Q: What surface does the binder cover? The target is a Streptomyces protein containing a beta-galactosidase C-terminal domain, and the binder is a nanobody.

Target sequence: MDRIRDEAGVRPVLARPPDGIEAVRRSGTEADHLFLIDHSGAGAEIPAHGVELLTGQSVHGSVSVPAGGVAVVREAR

Starting nanobody: QVQLQESGGGLVQAGGSLRLSCAASGRTSGIILVGWFRKAPGKEREFVAAINLGSDSTYYADSVKGRFAFSRDNAKNTVYLQMNSLKPEDTAVYYCVALRNPSDDPDDQDLEVYWGQGTQVTVSS

In silico complex, binder last:
Amino acid sequence: MDRIRDEAGVRPVLARPPDGIEAVRRSGTEADHLFLIDHSGAGAEIPAHGVELLTGQSVHGSVSVPAGGVAVVREAR
Amino acid sequence: QVQLQESGGGLVQAGGSLRLSCAASGRTSGIILVGWFRKAPGKEREFVAAINLGSDSTYYADSVKGRFAFSRDNAKNTVYLQMNSLKPEDTAVYYCVALRNPSDDPDDQDLEVYWGQGTQVTVSS
């Protein structure tokens, strides 16, 4: 499964994200980013640590994915 | 470096429509997502809508779903947010945001975040 690159220090996204949540982790030189997309329309709370880039909020344990929306977390290392 | 310029805000009566534009200039290759957030006085900034530029998938907050819709003009590096059936609670400054991957290497995604200056939308009853 190559949808998420798992080479060169990339950690896979949750092996099984909650139903209706698409989760993709992308590695970078200075940070990893977790993309979370809600296809269900119900929203979700997803385990995460770092900063949610689209809101600027600190994420300490979980991030809220808006119903039908998207969140992008720059993950703490 | 990317600059984002919002336009299309203004004063409109409840039930009316506005179309917001977010035009990107500068090093626009590598923009992967464009979104809109809004900030009303006394409230935290909240997600409104986003579009994935690779797939054209769109995402809307429940409060705007069915009333707001994206379109885009790739030749102009511009996305549009059509806002219909506007309500007083839609009153806010609307900010465009873009995520850009500056690298051509898919294994190196150190994303950059760019914000516009905001455009005021005021919905009166």

A: It covers a largely hydrophobic face of strands and loops, including target Phe35, Ile37, Leu53, Leu54, Val70 and Val72, and a polar edge from Arg26 to His33. The binder's framework, CDR2 and CDR3 meet the face, while CDR3 also runs along the edge. Numbering is sequential along each chain. All structures and outcomes here are computed predictions, untested by experiment.

Q: Each trial edits the best design so far, the parent. How does the first, Q109A+D110E+L111W in CDR3, fare?

A: It ranks lower. In the parent, binder Gln109 lies against target Arg26 and hydrogen-bonds to Ser27 and His33, Asp110 bonds to the backbone from Thr29 to Ala31, and Leu111 rests on His33 and Phe35. The variant cannot be placed reliably. Changing these neighbours' sizes may spoil the loop's fit, but no single edit can be blamed.

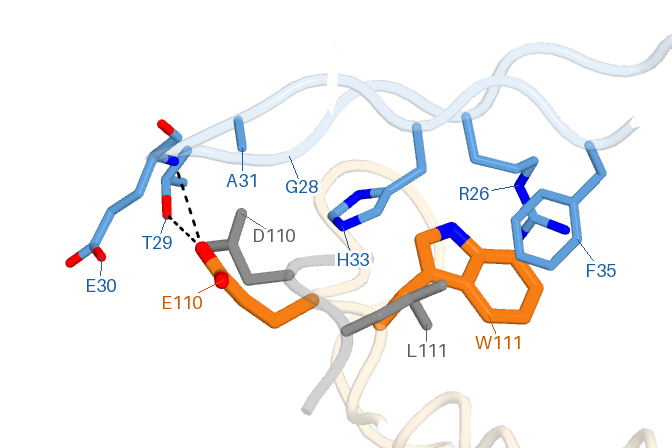
L111W and D110E near target Thr29, Glu30, His33 and Phe35, with old side chains gray, new ones orange and target residues blue. The close-ups each come from a single predicted structure, whose polar contacts are dashed; some don't hold up in repeat predictions, and the text doesn't count them.

Q: What about L33F+D110N?

A: The pair ranks higher and becomes the parent. In CDR1, Leu33 has no stable contact, whereas Phe33 reaches target Leu54 and Val70. Asn110 keeps the aspartate's backbone hydrogen bonds and adds one to Thr29. Removing a negative charge beside target Glu30 could be useful, though this trial cannot separate the edits.

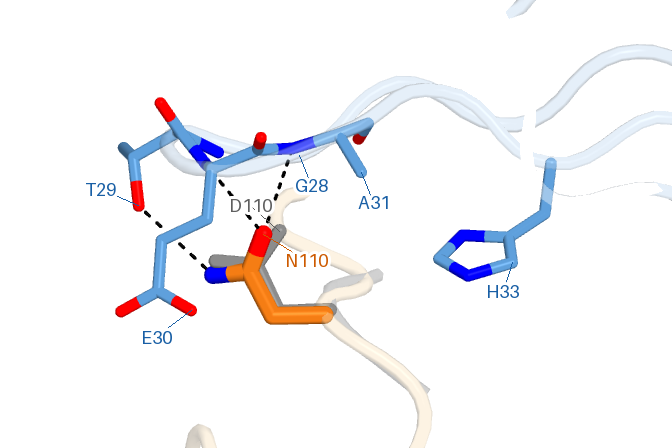
D110N beside target Gly28, Thr29, Glu30 and Ala31.

Q: And L99Y+D108Y, both in CDR3?

A: These are expected to hurt badly. Binder Leu99 sits among target Leu53, Leu54 and Val72, and Asp108 hydrogen-bonds to Thr29. With the tyrosines, no dependable arrangement emerges. A large ring might crowd either site.

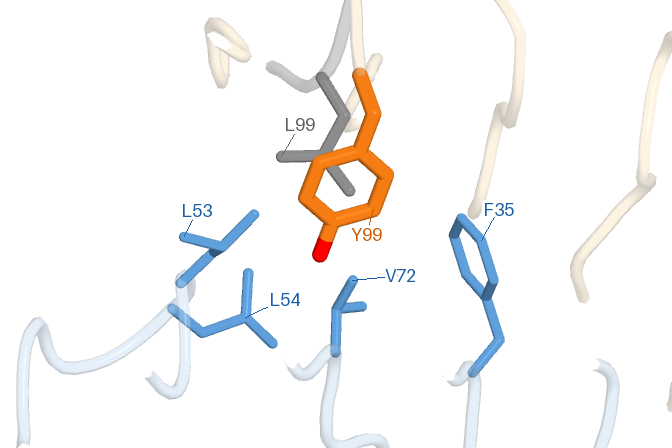
L99Y with target Phe35, Leu53, Leu54 and Val72.

Q: What does N52F do in CDR2?

A: It ranks higher and is carried forward. Binder Asn52 has no consistent partner, but Phe52 lies against target Phe35, Ile37 and Val70. The gain belongs to this edit alone, and probably comes from covering hydrophobic surface that a small polar side chain leaves unused.

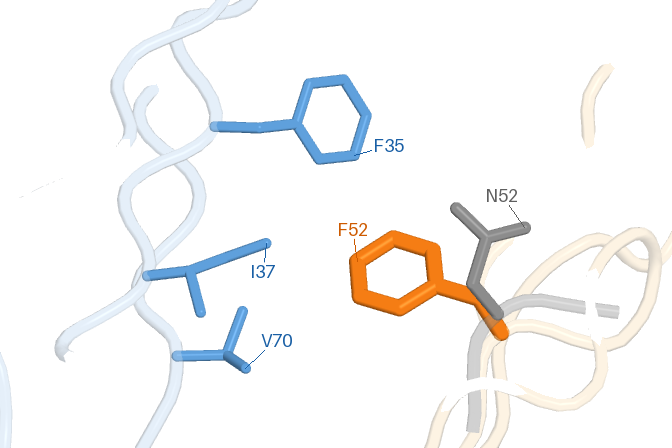
N52F with target Phe35, Ile37 and Val70.

Q: How does L99M+N110T+L111F compare?

A: It ranks far lower. The parent's Leu99 and Leu111 cover hydrophobic side chains, while Asn110 bonds to target Thr29 and Glu30. The variant's position is too uncertain to read new contacts. Both leucine replacements remain hydrophobic, so shape may matter, or the threonine may be responsible.

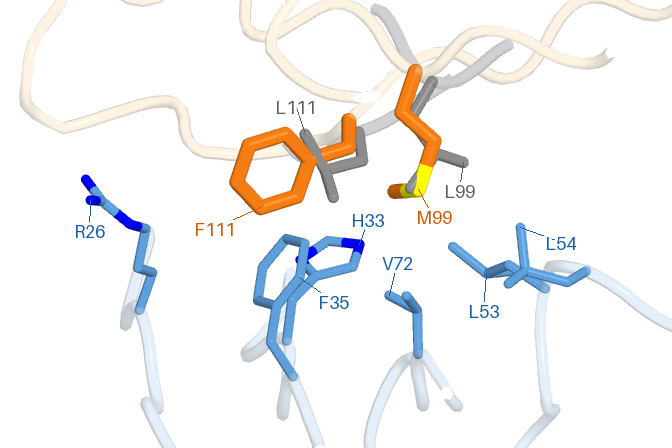
L111F and L99M near target His33, Phe35, Leu53, Leu54 and Val72.

Q: What happens with D107Q?

A: The ranking is about the same, and the parent stays. This CDR3 aspartate forms a salt bridge with target Arg5 in the starting design, but in the current parent it only grazes Ser27, as does glutamine. Its charge seems dispensable here.

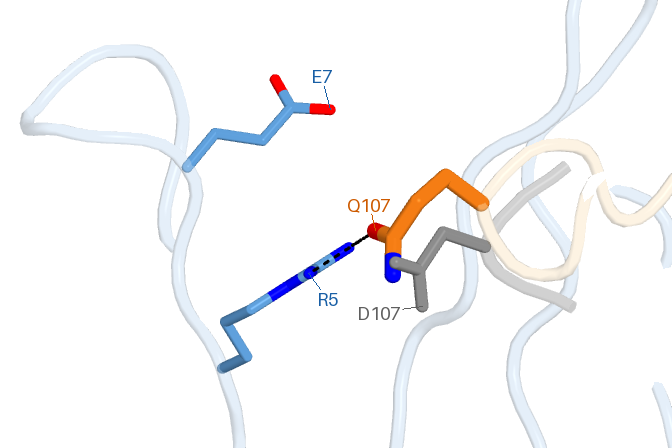
D107Q with target Arg5 and Glu7.

Q: And next door, D108S?

A: That is expected to hurt greatly. Binder Asp108 touches target Thr29 and hydrogen-bonds to its backbone, whereas Ser108 only brushes Arg74. The binder shifts, Phe52 and Tyr59 lose target Val70, and Gln109 loses its backbone bond to Ser27. The aspartate appears to anchor the wider interface, a job serine may be too short to do.

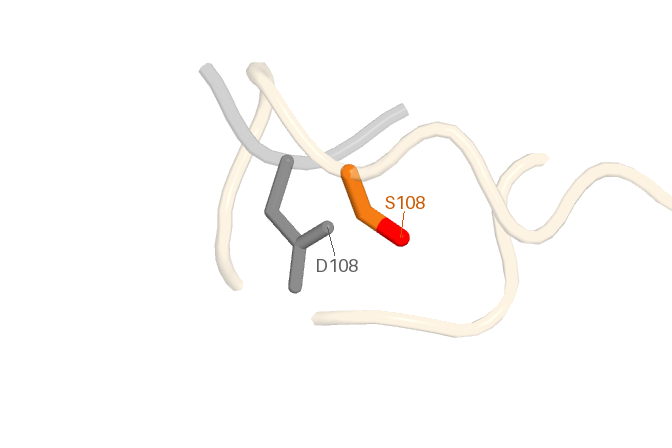
D108S, with the old binder laid onto the new pose and no target residue close enough to draw.

Q: What does L99W do alone?

A: It ranks much lower. Leucine's fit against target Leu53, Leu54 and Val72 gives way to a complex that cannot be modelled with confidence. Tryptophan is also hydrophobic, so its bulk is the likely problem.

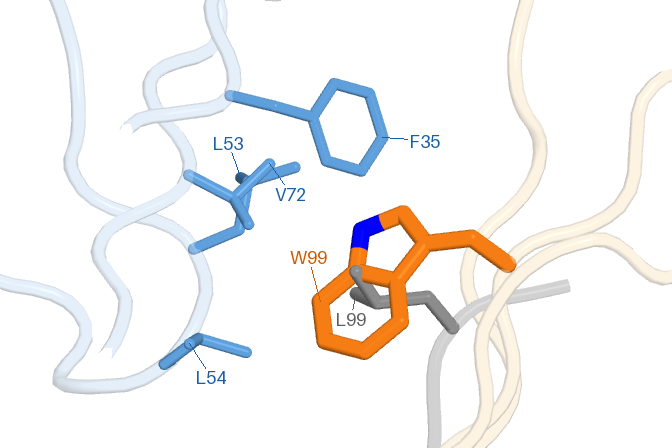
L99W with target Phe35, Leu53, Leu54 and Val72.

Q: How about D107K+D108Y?

A: Together they rank far below the parent. Lys107 gains a backbone hydrogen bond to target Gly28, and Tyr108 still touches Thr29 but lacks the aspartate's bond. Binder Phe52 loses target Val70, Leu99 loses Leu53, and Gln109 loses its Ser27 bond. The resemblance to D108S points to position 108, though lysine may contribute.

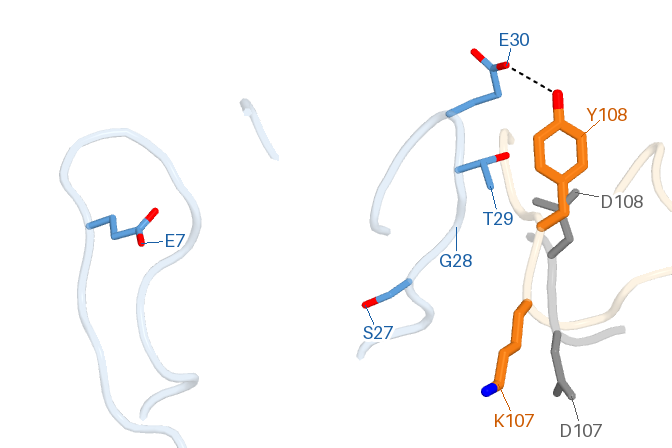
D108Y and D107K near target Ser27, Gly28, Thr29 and Glu30.

Q: And Y59D+D108N?

A: The combination is expected to hurt severely. In the parent, CDR2's Tyr59 covers target Ile37 and Val70 while Asp108 holds Thr29. The variant has no trustworthy placement. A short, charged aspartate would suit that hydrophobic patch poorly, so the result cannot tell us whether asparagine alone is tolerated at 108.

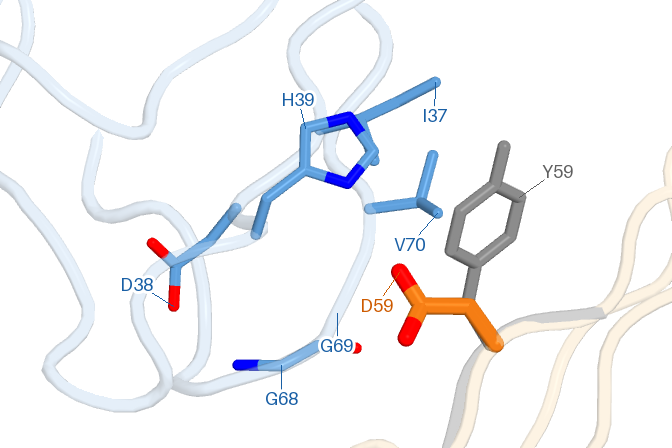
Y59D near target Ile37, His39 and Val70, with the variant laid onto the earlier design's pose.

Q: Where does L99M+D108I land?

A: It ranks much lower. Met99 retains target Leu54 and Val72 but loses Leu53. Ile108, whose side chain cannot hydrogen-bond, leaves Thr29 for Arg26 and His33. The binder moves: Tyr59 meets target Glu22 and Asn110 bonds to Arg74, but Phe33 loses Leu54 and Val70, and Phe47 loses Pro66. Losing the aspartate anchor could explain this, though it is not isolated.

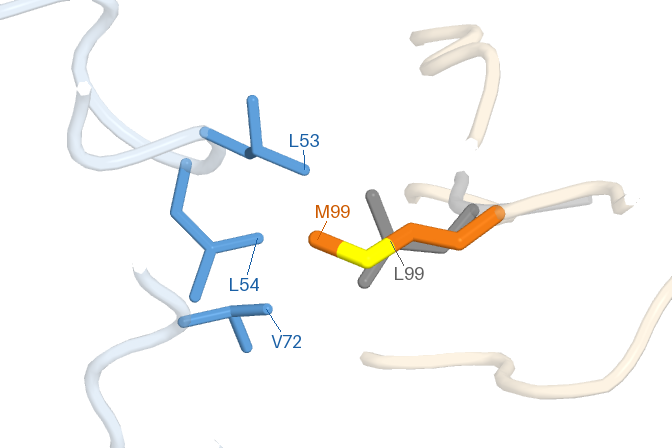
L99M with target Leu53, Leu54 and Val72.

Q: What is the effect of F52M?

A: The ranking hardly moves, so Phe52 stays. Methionine keeps target Phe35 but gives up Ile37 and Val70, while binder Leu99 also reaches Phe35. Hydrophobic cover of Phe35 may matter more than having an aromatic ring.

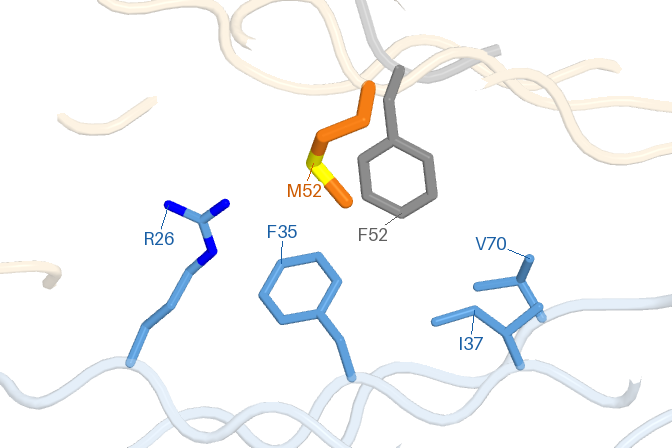
F52M with target Phe35, Ile37 and Val70.

Q: And I32V+F52A+Q109N?

A: This set ranks far lower. In the parent, CDR1's Ile32 skims target Phe35, Phe52 covers it along with Ile37 and Val70, and Gln109 lies along Arg26 and Ser27. Every replacement is shorter, and the resulting placement is unreliable. Lost hydrophobic cover is a plausible cause, but the edits cannot be separated.

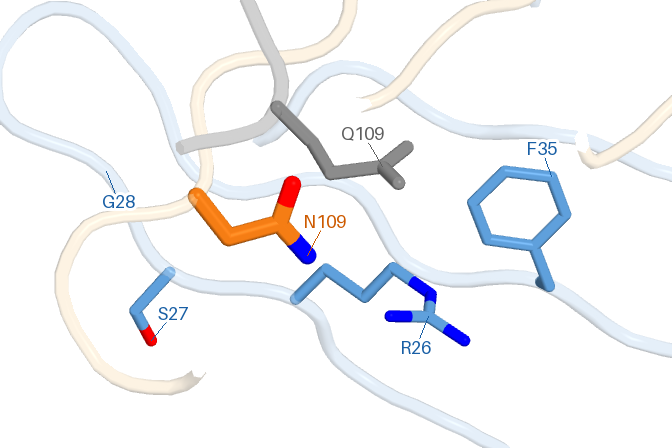
Q109N near target Arg26, Ser27, Gly28 and Phe35.

Q: What does I32M change?

A: It is expected neither to help nor to hurt, and is not kept. The longer methionine makes fuller contact with target Phe35 than isoleucine does. That added contact does not explain the unchanged ranking.

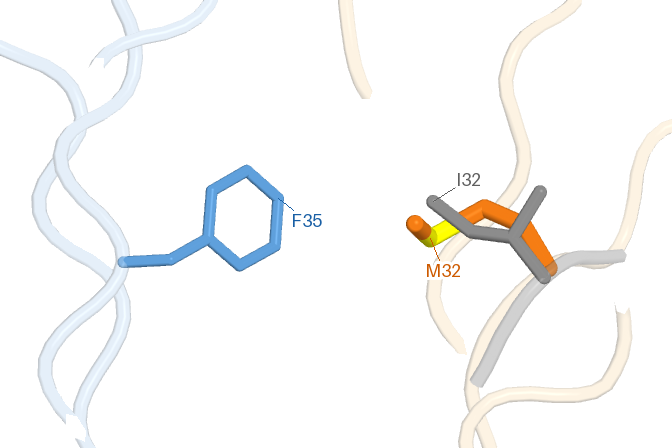
I32M beside target Phe35.

Q: What about F33L, which restores the starting residue?

A: It ranks higher and becomes the parent. Leucine only brushes target Leu54 and Val70, where phenylalanine sits firmly. Elsewhere, binder Ile32 settles against target Phe35, Asp62 forms a backbone bond with Ala67, and Trp115 trades its nonpolar contact with Leu54 for a hydrogen bond to that backbone. The smaller residue may let the surfaces seat better. The earlier gain from L33F+D110N may therefore come from Asn110, or Phe52 may change what suits position 33.

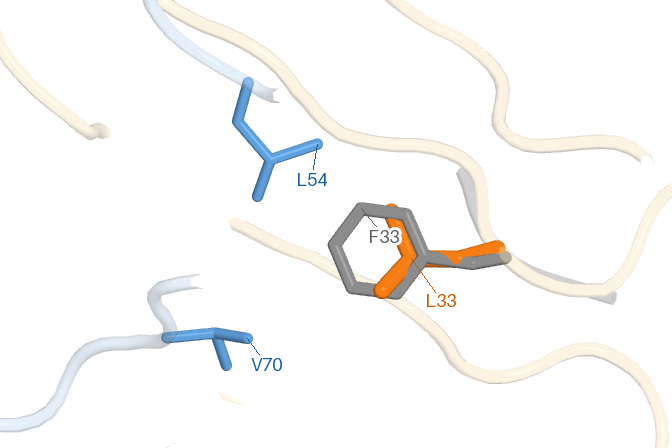
F33L with target Leu54 and Val70.

Q: And L33S at the same position?

A: It is expected to hurt considerably. Serine loses even leucine's light contacts with target Leu54 and Val70. Binder Trp115 regains its nonpolar contact with Leu54, but Phe37 loses target Thr55, Phe52 loses Val70, and Asp62 loses its Ala67 bond. Position 33 seems to need moderate hydrophobic bulk, perhaps to support its neighbours.

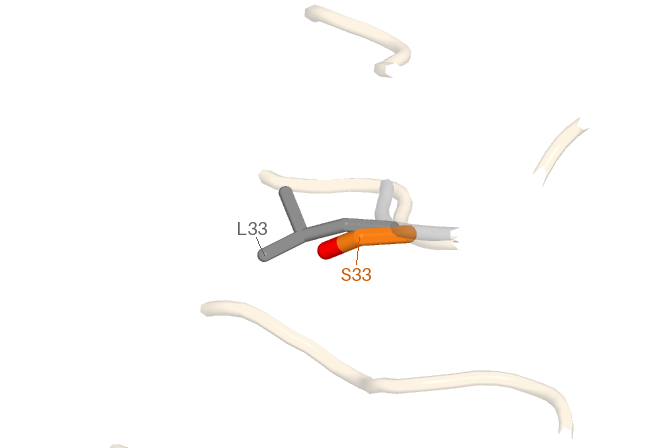
L33S, with the old binder laid onto the new pose and no target residue near enough to show.

Q: How does S55T+T58P+Q109L fare?

A: It ranks higher, and all three edits are carried forward. Binder positions 55 and 58, in CDR2, make no lasting target contact before or after. Leu109 keeps target Arg26 and adds Phe35, giving up glutamine's hydrogen bonds to Ser27 and His33. Its neighbours adjust: Asp108 gains a bond to Thr29, Leu111 bonds to His33 through its backbone, and Asn110 leaves Gly28 and Thr29 for Arg74. Extra cover of Phe35 is a reasonable explanation, but the CDR2 edits could contribute by shaping their loop.

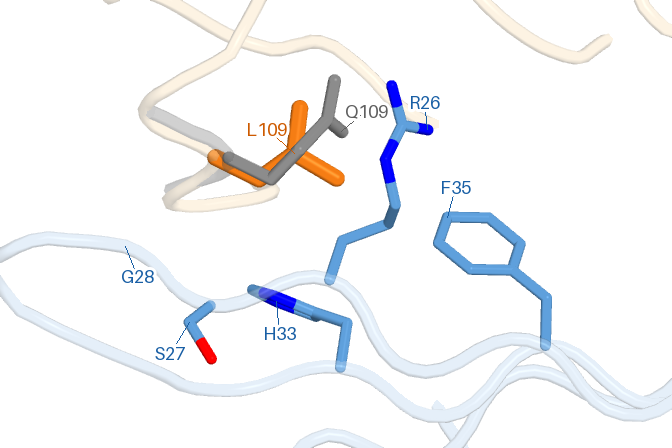
Q109L with target Arg26, Ser27, His33 and Phe35.

Q: And L99V+L109G+N110E?

A: That ranks far lower. Glu110 touches target Ala31 and replaces asparagine's hydrogen bond to Arg74 with a salt bridge. However, Val99 loses Leu53 and Val72 and only grazes Leu54, while Gly109 loses Phe35 and merely skims Arg26 and nearby residues. The lost hydrophobic contact probably outweighs anything the charge pair offers.

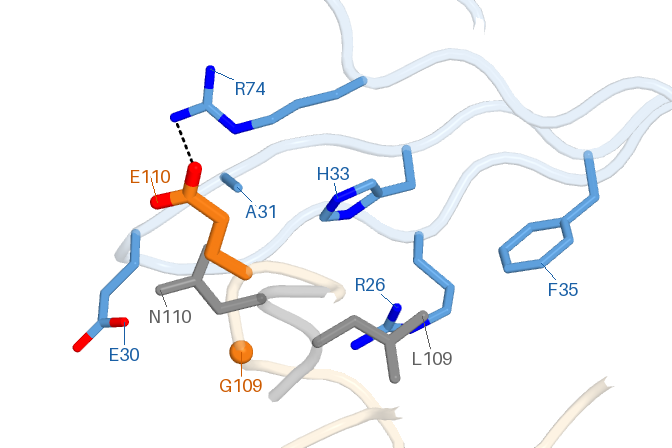
N110E and L109G near target Arg26, Ala31, Phe35 and Arg74.

Q: Which design is best overall?

A: The one carrying N52F+S55T+T58P+Q109L+D110N. It ranks far higher than the start, and its interface is predicted with confidence.

Final nanobody: QVQLQESGGGLVQAGGSLRLSCAASGRTSGIILVGWFRKAPGKEREFVAAIFLGTDSPYYADSVKGRFAFSRDNAKNTVYLQMNSLKPEDTAVYYCVALRNPSDDPDDLNLEVYWGQGTQVTVSS

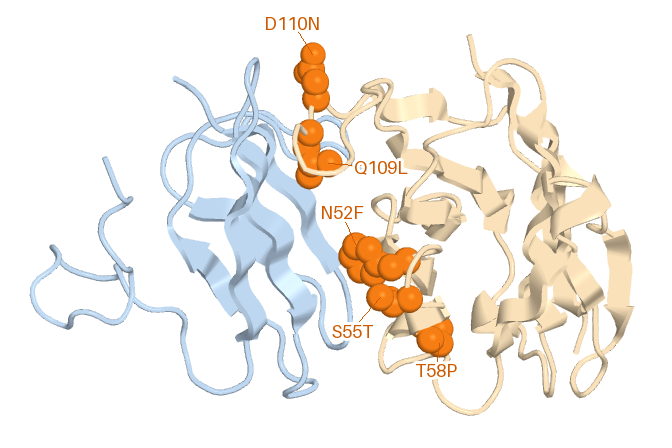
The final complex, with the target pale blue, the binder pale orange and side chains that differ from the start as orange spheres.

Q: What does this target want from a binder?

A: The predictions favor well-fitted hydrophobic cover. Binder Phe52 and Tyr59 cover target Ile37 and Val70, while Ile32, Phe52, Leu109 and Leu111 gather around Phe35, and methionine also serves at 32 or 52. Leu99 fits against target Leu53, Leu54 and Val72. Framework Phe37 and Phe47, unchanged throughout, meet target Leu54 and Val70 respectively.

At the polar edge, they favor Asp108 bonded to target Thr29, with Asn110 reaching Arg74, while position 107 tolerates glutamine. Every variant replacing Asp108 or Leu99 ranks far lower, although only D108S and L99W are isolated. At binder position 33, leucine is preferred to phenylalanine and especially to serine. The predictions argue against oversized rings at 99, stripping hydrophobic side chains from the face, and giving up the Asp108 anchor for contacts elsewhere.